Scientist: The target is a heavy-metal-associated domain-containing protein from Marinilactibacillus: MKQQLTIKGMKCEGCVNNVQQNLASISTVEKVSVDLDNQTADVDSLTGITEEEAQEALAATAYQVTAIQ

The starting antibody Fv, numbered sequentially along each chain, is: VH: QVQLVQSGAEVKKPGASVKVSCRASGYTISERGISWVRQAPGQGLEWMGWISHALGEIDYSQKLQGRVTMTTDTSTNTVYMELRTLQSDDTAVYYCARTLIIKNGDKLLLHMRVWGQGTTVTVSS VL: DVVMTQSPLSLPVTLGQPASISCRSSQSLLSSNGVNQLNWFQQGPGQSPRRLIYKVSERASGVPDRFSGSGSGTDFTLKISRVEAEDVGVYYCMQNLQTPLTFGGGTKVEIK

Co-folded model of the target and the binder:
């Protein structure tokens, strides 16, 4: 299942790696691709994720999930 | 909307078994784990264990090891917790809780998010 | 097992006044990803527990901003800035760093 998250607050390559690792830590997520310029993350998962679950997986960060489609 | 609806109250005699059901709606039980927590009258919360169908993982609290079995039925979207050899101190409200699983190295972090309404189990002679 | 100790056990509060609940763990709750794995749950009279706070300070969906959490390592605090009648109940801290998941003994908040 493929979803795109909009994530406010990503400003650098370190942010990209952090977001990618944290979203991939959700047990049903298979692939994460982060686009720094567009402030998005593309998530491929077995069962889909919710906005709240994505926010919970982002470790103690300033990142805010503002949309999921 | 995610909801967990548990089976009704039960009265049991010492030595019997009880099997509490937890039916999920708004998601499929293969997607997320289920934890079980109980609360004796006037007491705090005690974690009993957890099951994940997707991960093939089951873990029971040491206190209950050998007396508890957790199972899934994906055809009815239901998780079961069976507690055997009941004694009076097993009298409690039993809760199921939908659990998001986060990988952290070799460990699994369990995030209990949505709770069922509880099932009162009374063990008396 | 991680032992969770709450204080006070009972907290009578005047409506509109602040409340503060302490939670201490027998070991650090800091996980390898740099996040303290500490949660707060609320249980109203006759109700199921509901999650208020996760990761020490993050409010769960729908939780009013009068609830705030703080702390690190082994010492954690839940604060209610202005207690309302609906806040009556028992509050539990809980660690999810490792199994078994363990709860504090609870703090009963009452209106006096």
């Amino acid at each position: 299942m493929k979803q795109q998250l909009t994530i406010k607050g990503m400003k650098c390559e370190g942010c990209v790696n952090n977001v990618q690792q944290n979203l991939a830590s959700i047990s049903t997520v298979e692939k994460v691709s982060v686009d720094l310029d567009n402030q998005t993350a593309d998530v491929d998962s077995l069962t889909g994720i919710t906005e709240e679950e994505a926010q919970e997986a982002l470790a103690a960060t300033a990142y805010q999930v503002t949309a999921i489609q | 909307q995610v909801q967990l609806v548990q089976s009704g109250a039960e009265v049991k005699k010492p030595g019997a078994s009880v099997k509490v059901s937890c039916r999920a709606s708004g998601y499929t039980i293969s997607e997320r784990g289920i934890s079980w927590v109980r609360q004796a009258p006037g007491q705090g919360l005690e974690w009993m264990g957890w099951i994940s169908h997707a991960l093939g993982e089951i873990d029971y609290s040491q206190k209950l090891q050998g007396r508890v079995t957790m199972t899934t039925d994906t055809s009815t979207n239901t998780v079961y917790m069976e507690l055997r050899t009941l004694q009076s101190d097993d009298t409690a409200v039993y809760y199921c809780a939908r659990t998001l699983i986060i990988k952290n190295g070799d460990k699994l972090l369990l995030h209990m998010r949505v709770w069922g309404q509880g099932t009162t189990v009374t063990v008396s002679s | 097992d991680v032992v969770m100790t709450q204080s006070p056990l009972s907290l009578p509060v005047t409506l509109g006044q602040p409340a503060s609940i302490s939670c201490r763990s027998s070991q650090s709750l800091l996980s390898s990803n740099g996040v303290n794995q500490l949660n707060w749950f609320q249980q109203g009279p006759g109700q199921s527990p509901r999650r208020l706070i996760y990761k020490v300070s993050e409010r769960a969906s729908g939780v009013p901003d009068r609830f705030s959490g703080s702390g690190s390592g082994t010492d954690f605090t839940l604060k209610i800035s202005r207690v309302e009648a609906e806040d009556v109940g028992v509050y539990y801290c809980m660690q999810n760093l490792q199994t078994p998941l363990t709860f504090g003994g609870g703090t009963k908040v009452e209106i006096k």

Colleague: All structures and binding outcomes here are computational estimates, and none has been measured.

Scientist: What happens with heavy-chain I102R in CDR-H3 and light-chain S61Y in CDR-L2?

Colleague: The mutant ranks far worse. Heavy-chain Ile102 rests against target Ile26, while light-chain Ser61 only grazes target Glu52. The mutant has no reliable pose. Putting a charge on a hydrophobic contact may be costly, but the tyrosine could also contribute.

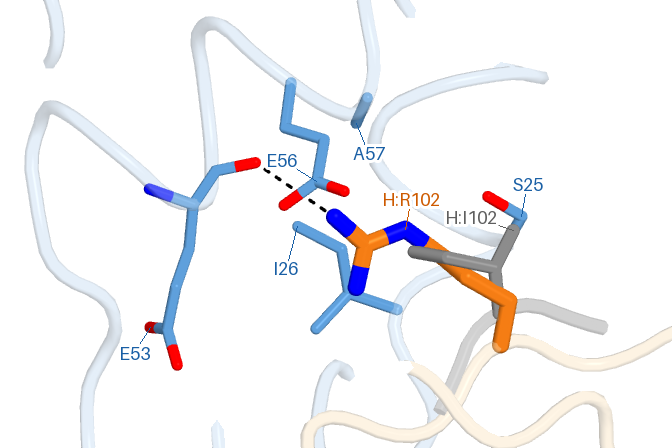
Heavy-chain I102R near target Ile26 and Ala57, with the old side chain gray, the new one orange and target residues blue. Each close-up shows one of several predicted models, with close polar atoms joined by dashes; a bond that most other predictions lack is treated as absent in the text.

Scientist: How about heavy-chain L55Q in CDR-H2, together with I102L?

Colleague: This is expected to be a far stronger binder and becomes the current lead. Heavy-chain Leu102 keeps the contact with target Ile26 and also reaches Ala57, whereas heavy-chain Gln55 loses most of leucine's contact with target Ser27. A better hydrophobic fit at 102 is plausible, though the mutations aren't separated.

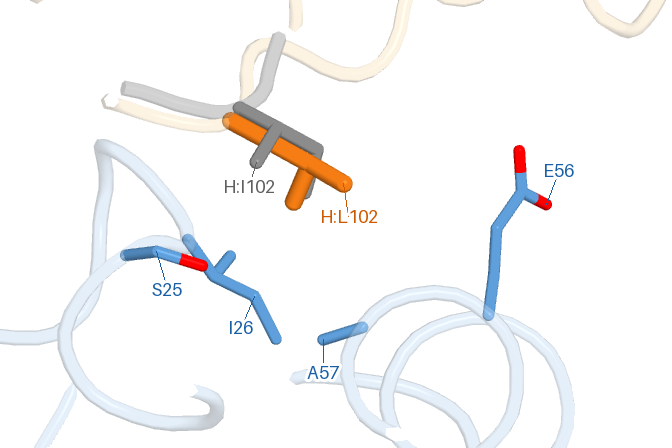
Heavy-chain I102L beside target Ile26 and Ala57.

Scientist: And heavy-chain K103N with H111E, both in CDR-H3?

Colleague: The predicted effect is strongly negative. In the current lead, heavy-chain Lys103 pairs its backbone with target Ser25 and lies against Ser25 and Ser27, while heavy-chain His111 hydrogen-bonds to target Glu56. No dependable pose emerges for the mutant. A glutamate facing Glu56 could be repelled, but either mutation may be responsible.

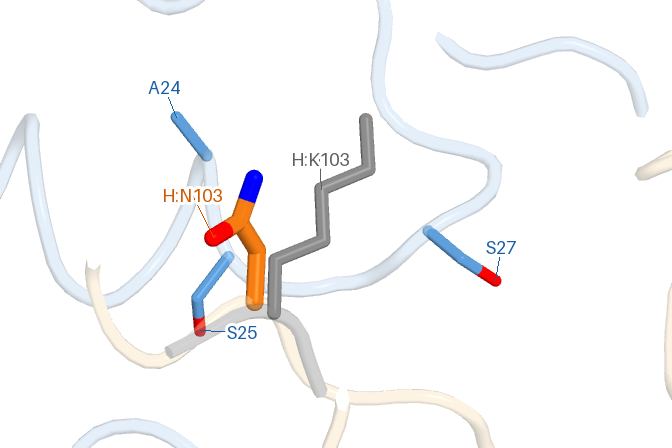
Heavy-chain K103N overlaid on the current lead's pose, near target Ala24, Ser25 and Ser27.

Scientist: What does light-chain E58N do in CDR-L2?

Colleague: It is predicted to be neutral and isn't kept. Asparagine touches target Ala59 as glutamate does, although light-chain Lys55 loses a hydrogen bond to that alanine's backbone. The negative charge appears dispensable.

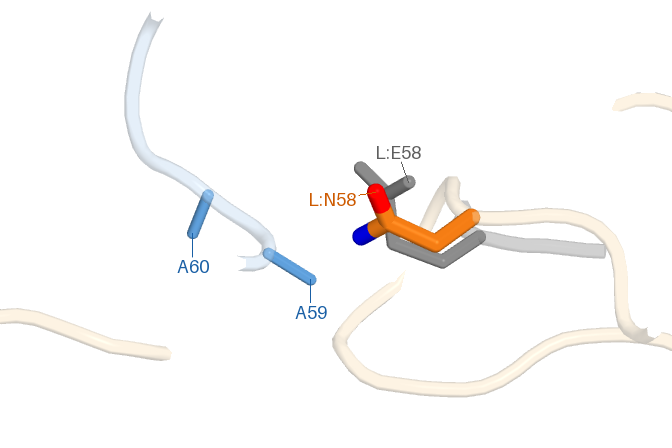
Light-chain E58N near target Ala59 and Ala60.

Scientist: What about heavy-chain R32I in CDR-H1?

Colleague: That ranks worse. Arginine forms a salt bridge with target Glu53 and a hydrogen bond to the Gly48 backbone. Isoleucine's side chain can do neither and makes no stable contact. New contacts from heavy-chain Tyr27 and Gln55 apparently don't compensate.

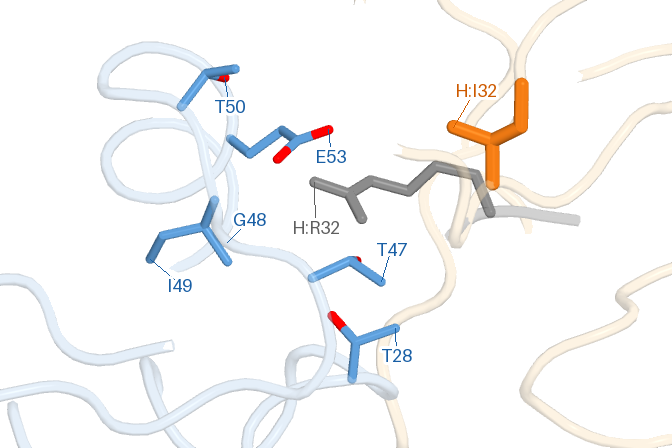
Heavy-chain R32I near target Thr47, Gly48 and Glu53.

Scientist: Suppose heavy-chain R113Q in CDR-H3 joins light-chain Y54W in the framework?

Colleague: The pair is predicted to be strongly deleterious. Heavy-chain Gln113 trades a salt bridge with target Glu56 for a hydrogen bond to Glu53. The larger light-chain Trp54 adds contact with target Gln55, but heavy-chain His111 and light-chain Lys55 both lose hydrogen bonds to target Glu56. Disruption around that glutamate may explain the drop, despite gains elsewhere.

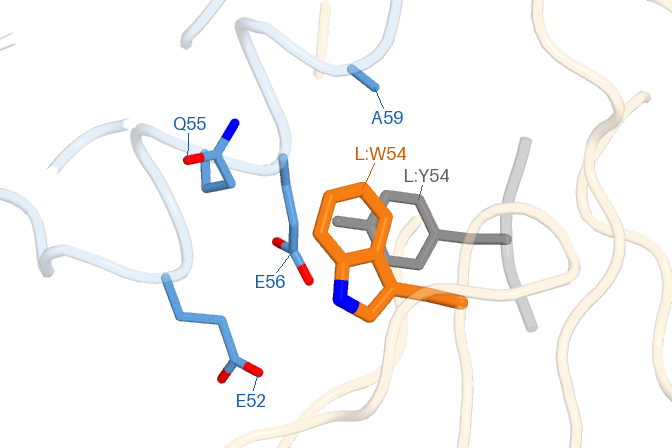
Light-chain Y54W beside target Gln55, Glu56 and Ala59.

Scientist: How does heavy-chain E31D in CDR-H1 fare with Q55L?

Colleague: The mutant ranks better and becomes the current lead, retaining I102L. The shorter heavy-chain Asp31 still touches target Thr47 and adds a hydrogen bond to it through its own backbone. Restored heavy-chain Leu55 settles against target Ser27, to which heavy-chain Ile101 gains another hydrogen bond. Both mutations may help the fit against these target loops.

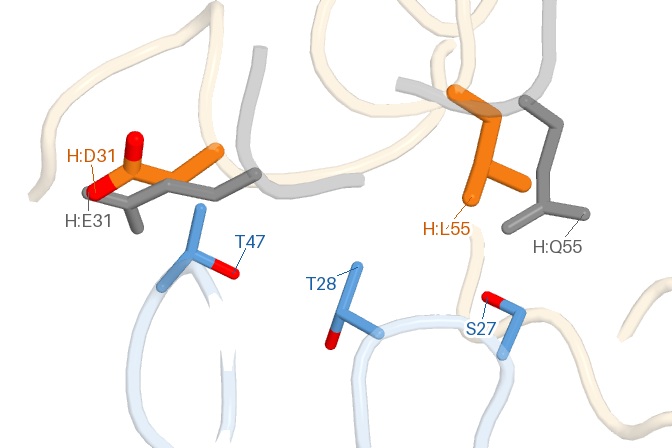
Heavy-chain E31D and Q55L near target Ser27, Thr28 and Thr47.

Scientist: What if heavy-chain R32K is combined with light-chain Y54F?

Colleague: The ranking is about the same, so the current lead stays. Heavy-chain Lys32 keeps the bonds to target Glu53 and Gly48 but loses the one to Thr47. Light-chain Phe54 still covers target Glu56 and Ala59. Preserving the positive charge and the aromatic ring seems sufficient.

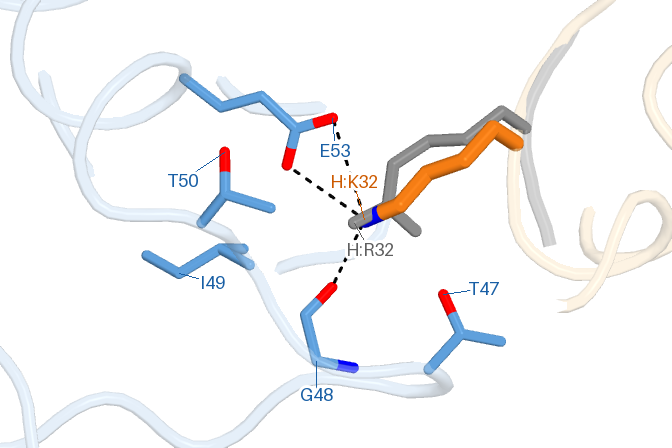
Heavy-chain R32K near target Thr47, Gly48 and Glu53.

Scientist: And heavy-chain K103N by itself?

Colleague: It is expected to be a much weaker binder. The backbone hydrogen bond to target Ser25 survives, but the short asparagine loses lysine's packing against Ser25 and Ser27. Lysine's long side chain, and perhaps its charge, seems important. This mutation could account for the earlier drop even without H111E.

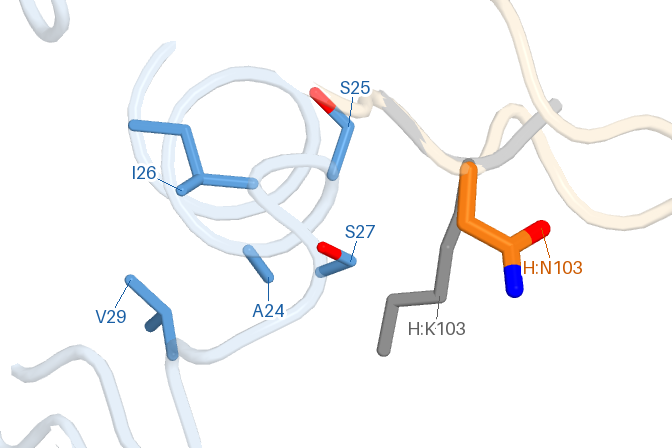
Heavy-chain K103N near target Ser25, Ile26 and Ser27.

Scientist: What comes of heavy-chain L102G?

Colleague: It ranks far worse. Glycine removes the side chain that nestles against target Ile26 and Ala57, and the pose becomes uncertain. Losing that hydrophobic anchor probably matters, and glycine may also loosen the loop.

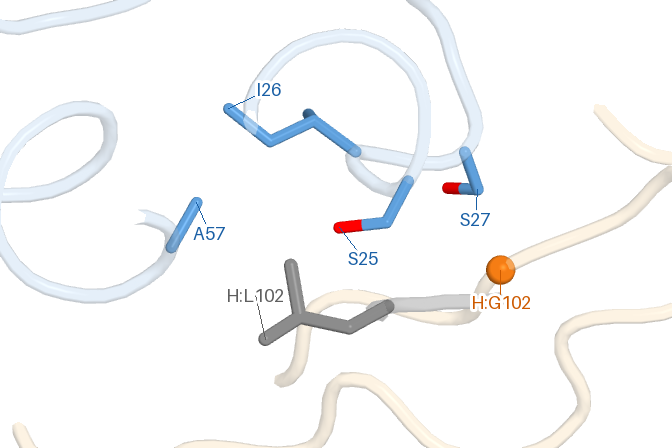
Heavy-chain L102G overlaid on the current lead's pose, near target Ile26 and Ala57.

Scientist: How about heavy-chain A54S in CDR-H2 with I101L in CDR-H3?

Colleague: The predicted effect is negative. Heavy-chain Leu101 keeps its backbone hydrogen bonds to target Ser27 but loses the packing there. Heavy-chain Ser54 only brushes target Thr28, where alanine also brushes Leu46 and Thr47, and heavy-chain Asp31 loses its bond to target Thr47. Either mutation could loosen the fit.

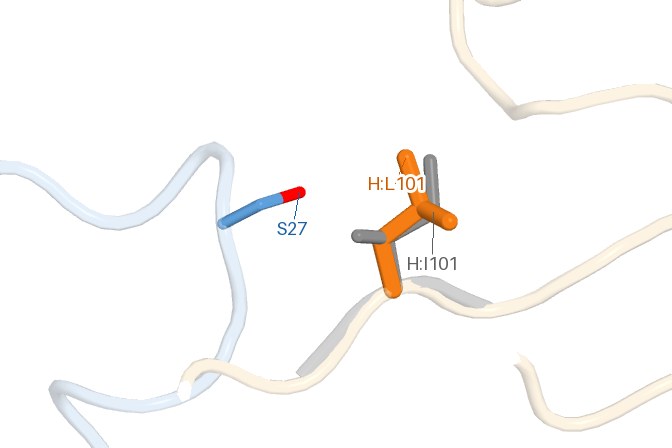
Heavy-chain I101L beside target Ser27.

Scientist: What about heavy-chain D31K with R32Y?

Colleague: Together they are predicted to be deleterious. Heavy-chain Lys31 leaves target Thr47 for the Gly48 backbone. Heavy-chain Tyr32 hydrogen-bonds to target Thr50 and Glu52 but cannot form the Glu53 salt bridge. Heavy-chain Arg98 gains a salt bridge with target Glu52, yet the new contacts seem a poor exchange for the old.

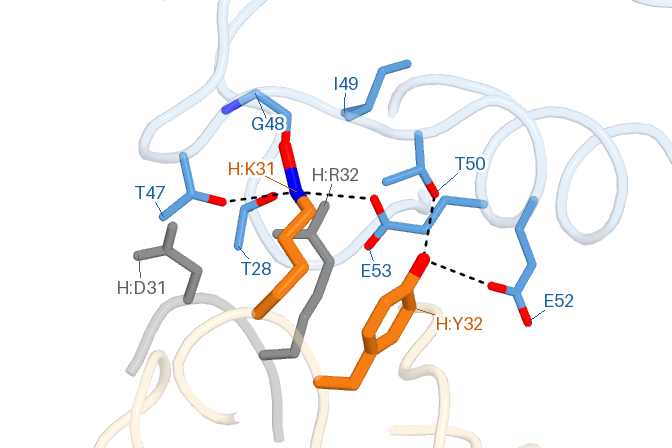
Heavy-chain R32Y and D31K near target Thr47, Gly48, Thr50, Glu52 and Glu53.

Scientist: And heavy-chain S52L in CDR-H2?

Colleague: This is predicted to be beneficial and becomes the current lead. Serine has no lasting target contact, and leucine just skims target Ser27 and Thr28. The benefit may be indirect: heavy-chain Leu55 now rests on target Thr28, heavy-chain Arg32 gains a bond to the target Thr47 backbone, and heavy-chain Arg113 lies against target Glu56.

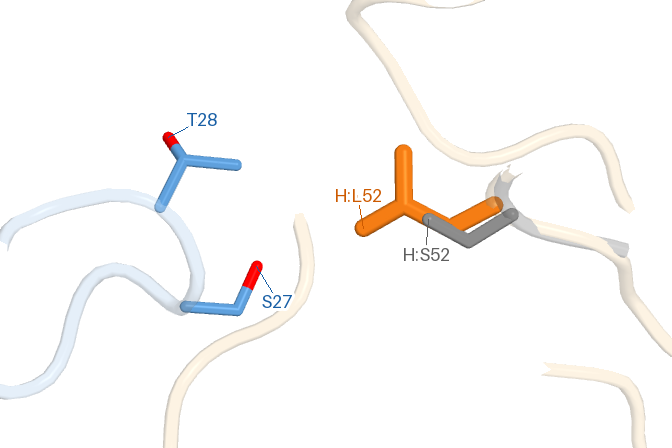
Heavy-chain S52L near target Ser27 and Thr28.

Scientist: What do heavy-chain I29V in CDR-H1 and I101V do?

Colleague: Their predicted effect is neutral, and neither is kept. Neither residue at heavy-chain 29 steadily touches the target. Heavy-chain Val101 preserves both the hydrogen bonds and the packing with target Ser27, perhaps because valine, unlike leucine, shares isoleucine's beta branching.

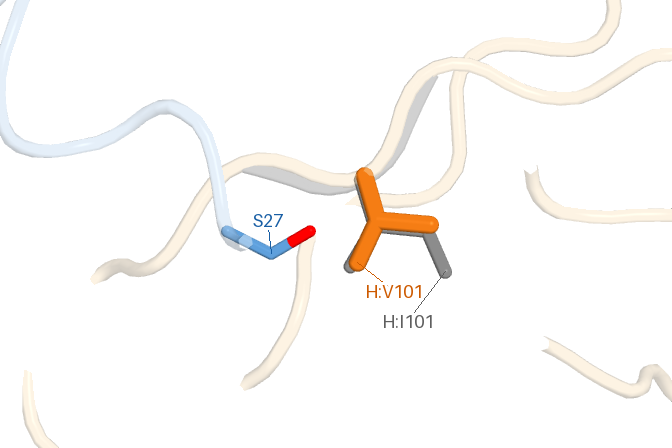
Heavy-chain I101V beside target Ser27.

Scientist: How does heavy-chain R113M fare?

Colleague: It ranks about level with the current lead, which stays. Methionine gives up the salt bridge to target Glu56 but lies against Glu56 and Glu52. Packing can apparently replace charge here, so losing this bridge is unlikely to explain the R113Q and Y54W result alone.

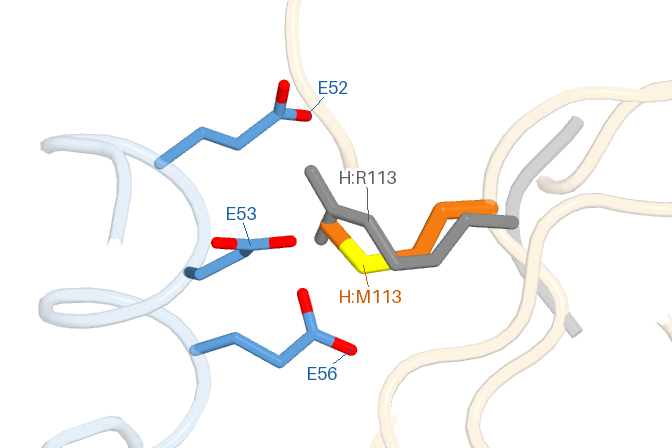
Heavy-chain R113M near target Glu52, Glu53 and Glu56.

Scientist: Suppose heavy-chain R32N is paired with A54R?

Colleague: A weaker binder is expected. Heavy-chain Asn32 hardly reaches target Glu53, losing the salt bridge and the bonds to Thr47 and Gly48. Heavy-chain Arg54 only grazes target Leu46, and heavy-chain Asp31 loses its bond to target Thr47. This fits a need for length and charge at 32, though A54R may contribute.

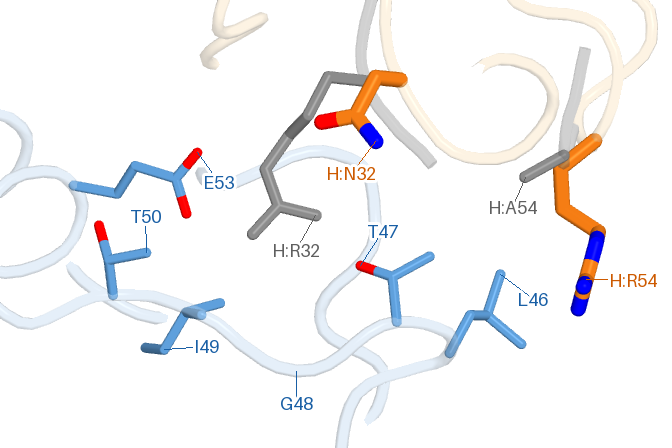
Heavy-chain R32N and A54R near target Leu46, Thr47, Gly48 and Glu53.

Scientist: What about heavy-chain R32W with K103Q?

Colleague: The mutant ranks much worse. It replaces both the arginine that holds target Thr47, Gly48 and Glu53 and the lysine that lies on target Ser25. With no trustworthy pose, the contacts can't show which loss matters more.

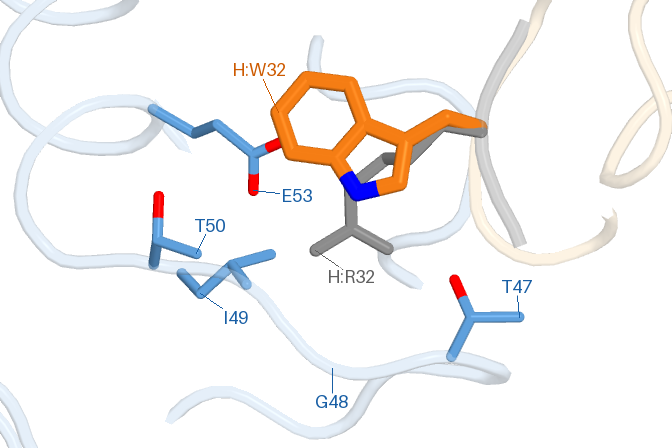
Heavy-chain R32W overlaid on the current lead's pose, near target Thr47, Gly48 and Glu53.

Scientist: And light-chain Y54Q with K55R in CDR-L2?

Colleague: The predicted effect is negative. Light-chain Gln54 still touches target Glu56 but loses Ala59. Light-chain Lys55 hydrogen-bonds to the backbones of target Glu56, Ala57 and Ala59, whereas arginine keeps only the Glu56 bond. Lysine's compact tip may suit this helix end better, though the missing ring could also matter.

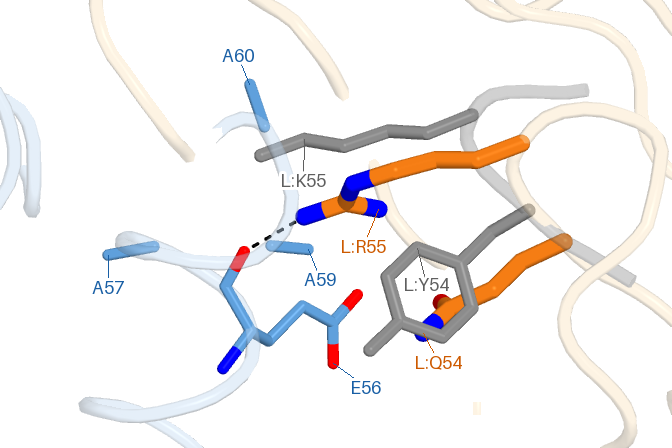
Light-chain K55R and Y54Q near target Glu56, Ala57 and Ala59.

Scientist: Which design is best overall?

Colleague: The one with heavy-chain E31D, S52L and I102L. It ranks far better than the start and has a confidently predicted interface. Its sequence is: VH: QVQLVQSGAEVKKPGASVKVSCRASGYTISDRGISWVRQAPGQGLEWMGWILHALGEIDYSQKLQGRVTMTTDTSTNTVYMELRTLQSDDTAVYYCARTLILKNGDKLLLHMRVWGQGTTVTVSS VL: DVVMTQSPLSLPVTLGQPASISCRSSQSLLSSNGVNQLNWFQQGPGQSPRRLIYKVSERASGVPDRFSGSGSGTDFTLKISRVEAEDVGVYYCMQNLQTPLTFGGGTKVEIK

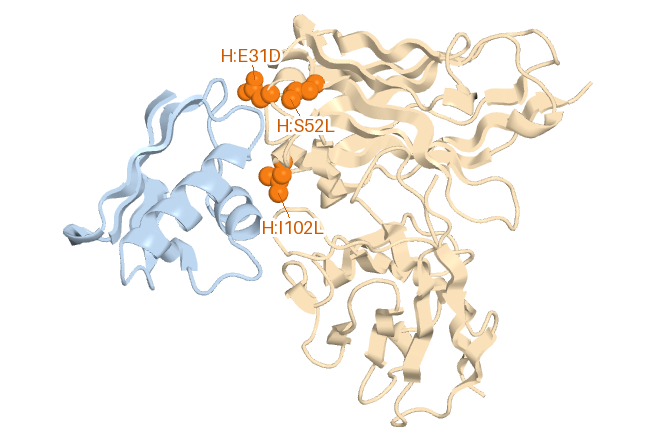
The final complex, with the target pale blue, the binder pale orange and the side chains that differ from the start as orange spheres.

Scientist: So what does this target want from a binder?

Colleague: The predictions favor a CDR-H3 that pairs its backbone with target Ser25 and Ser27. That means isoleucine or valine at heavy-chain 101, leucine at 102 against target Ile26 and Ala57, and lysine at 103. Heavy-chain 32 needs a long, positive side chain to reach target Gly48 and join heavy-chain Arg98 at target Glu53. Heavy-chain Asp31, Leu52 and Leu55 suit the neighboring target loops.

Target Glu56 is held by heavy-chain Leu100 and His111 and light-chain Arg51. The favored designs also keep tyrosine or phenylalanine at light-chain 54 and lysine at 55, while heavy-chain 113 accepts arginine or methionine. The predictions argue against removing the charge at heavy-chain 32, shortening Lys103, giving up the hydrophobic side chain at 102, or disturbing the hydrogen bonds around target Glu56.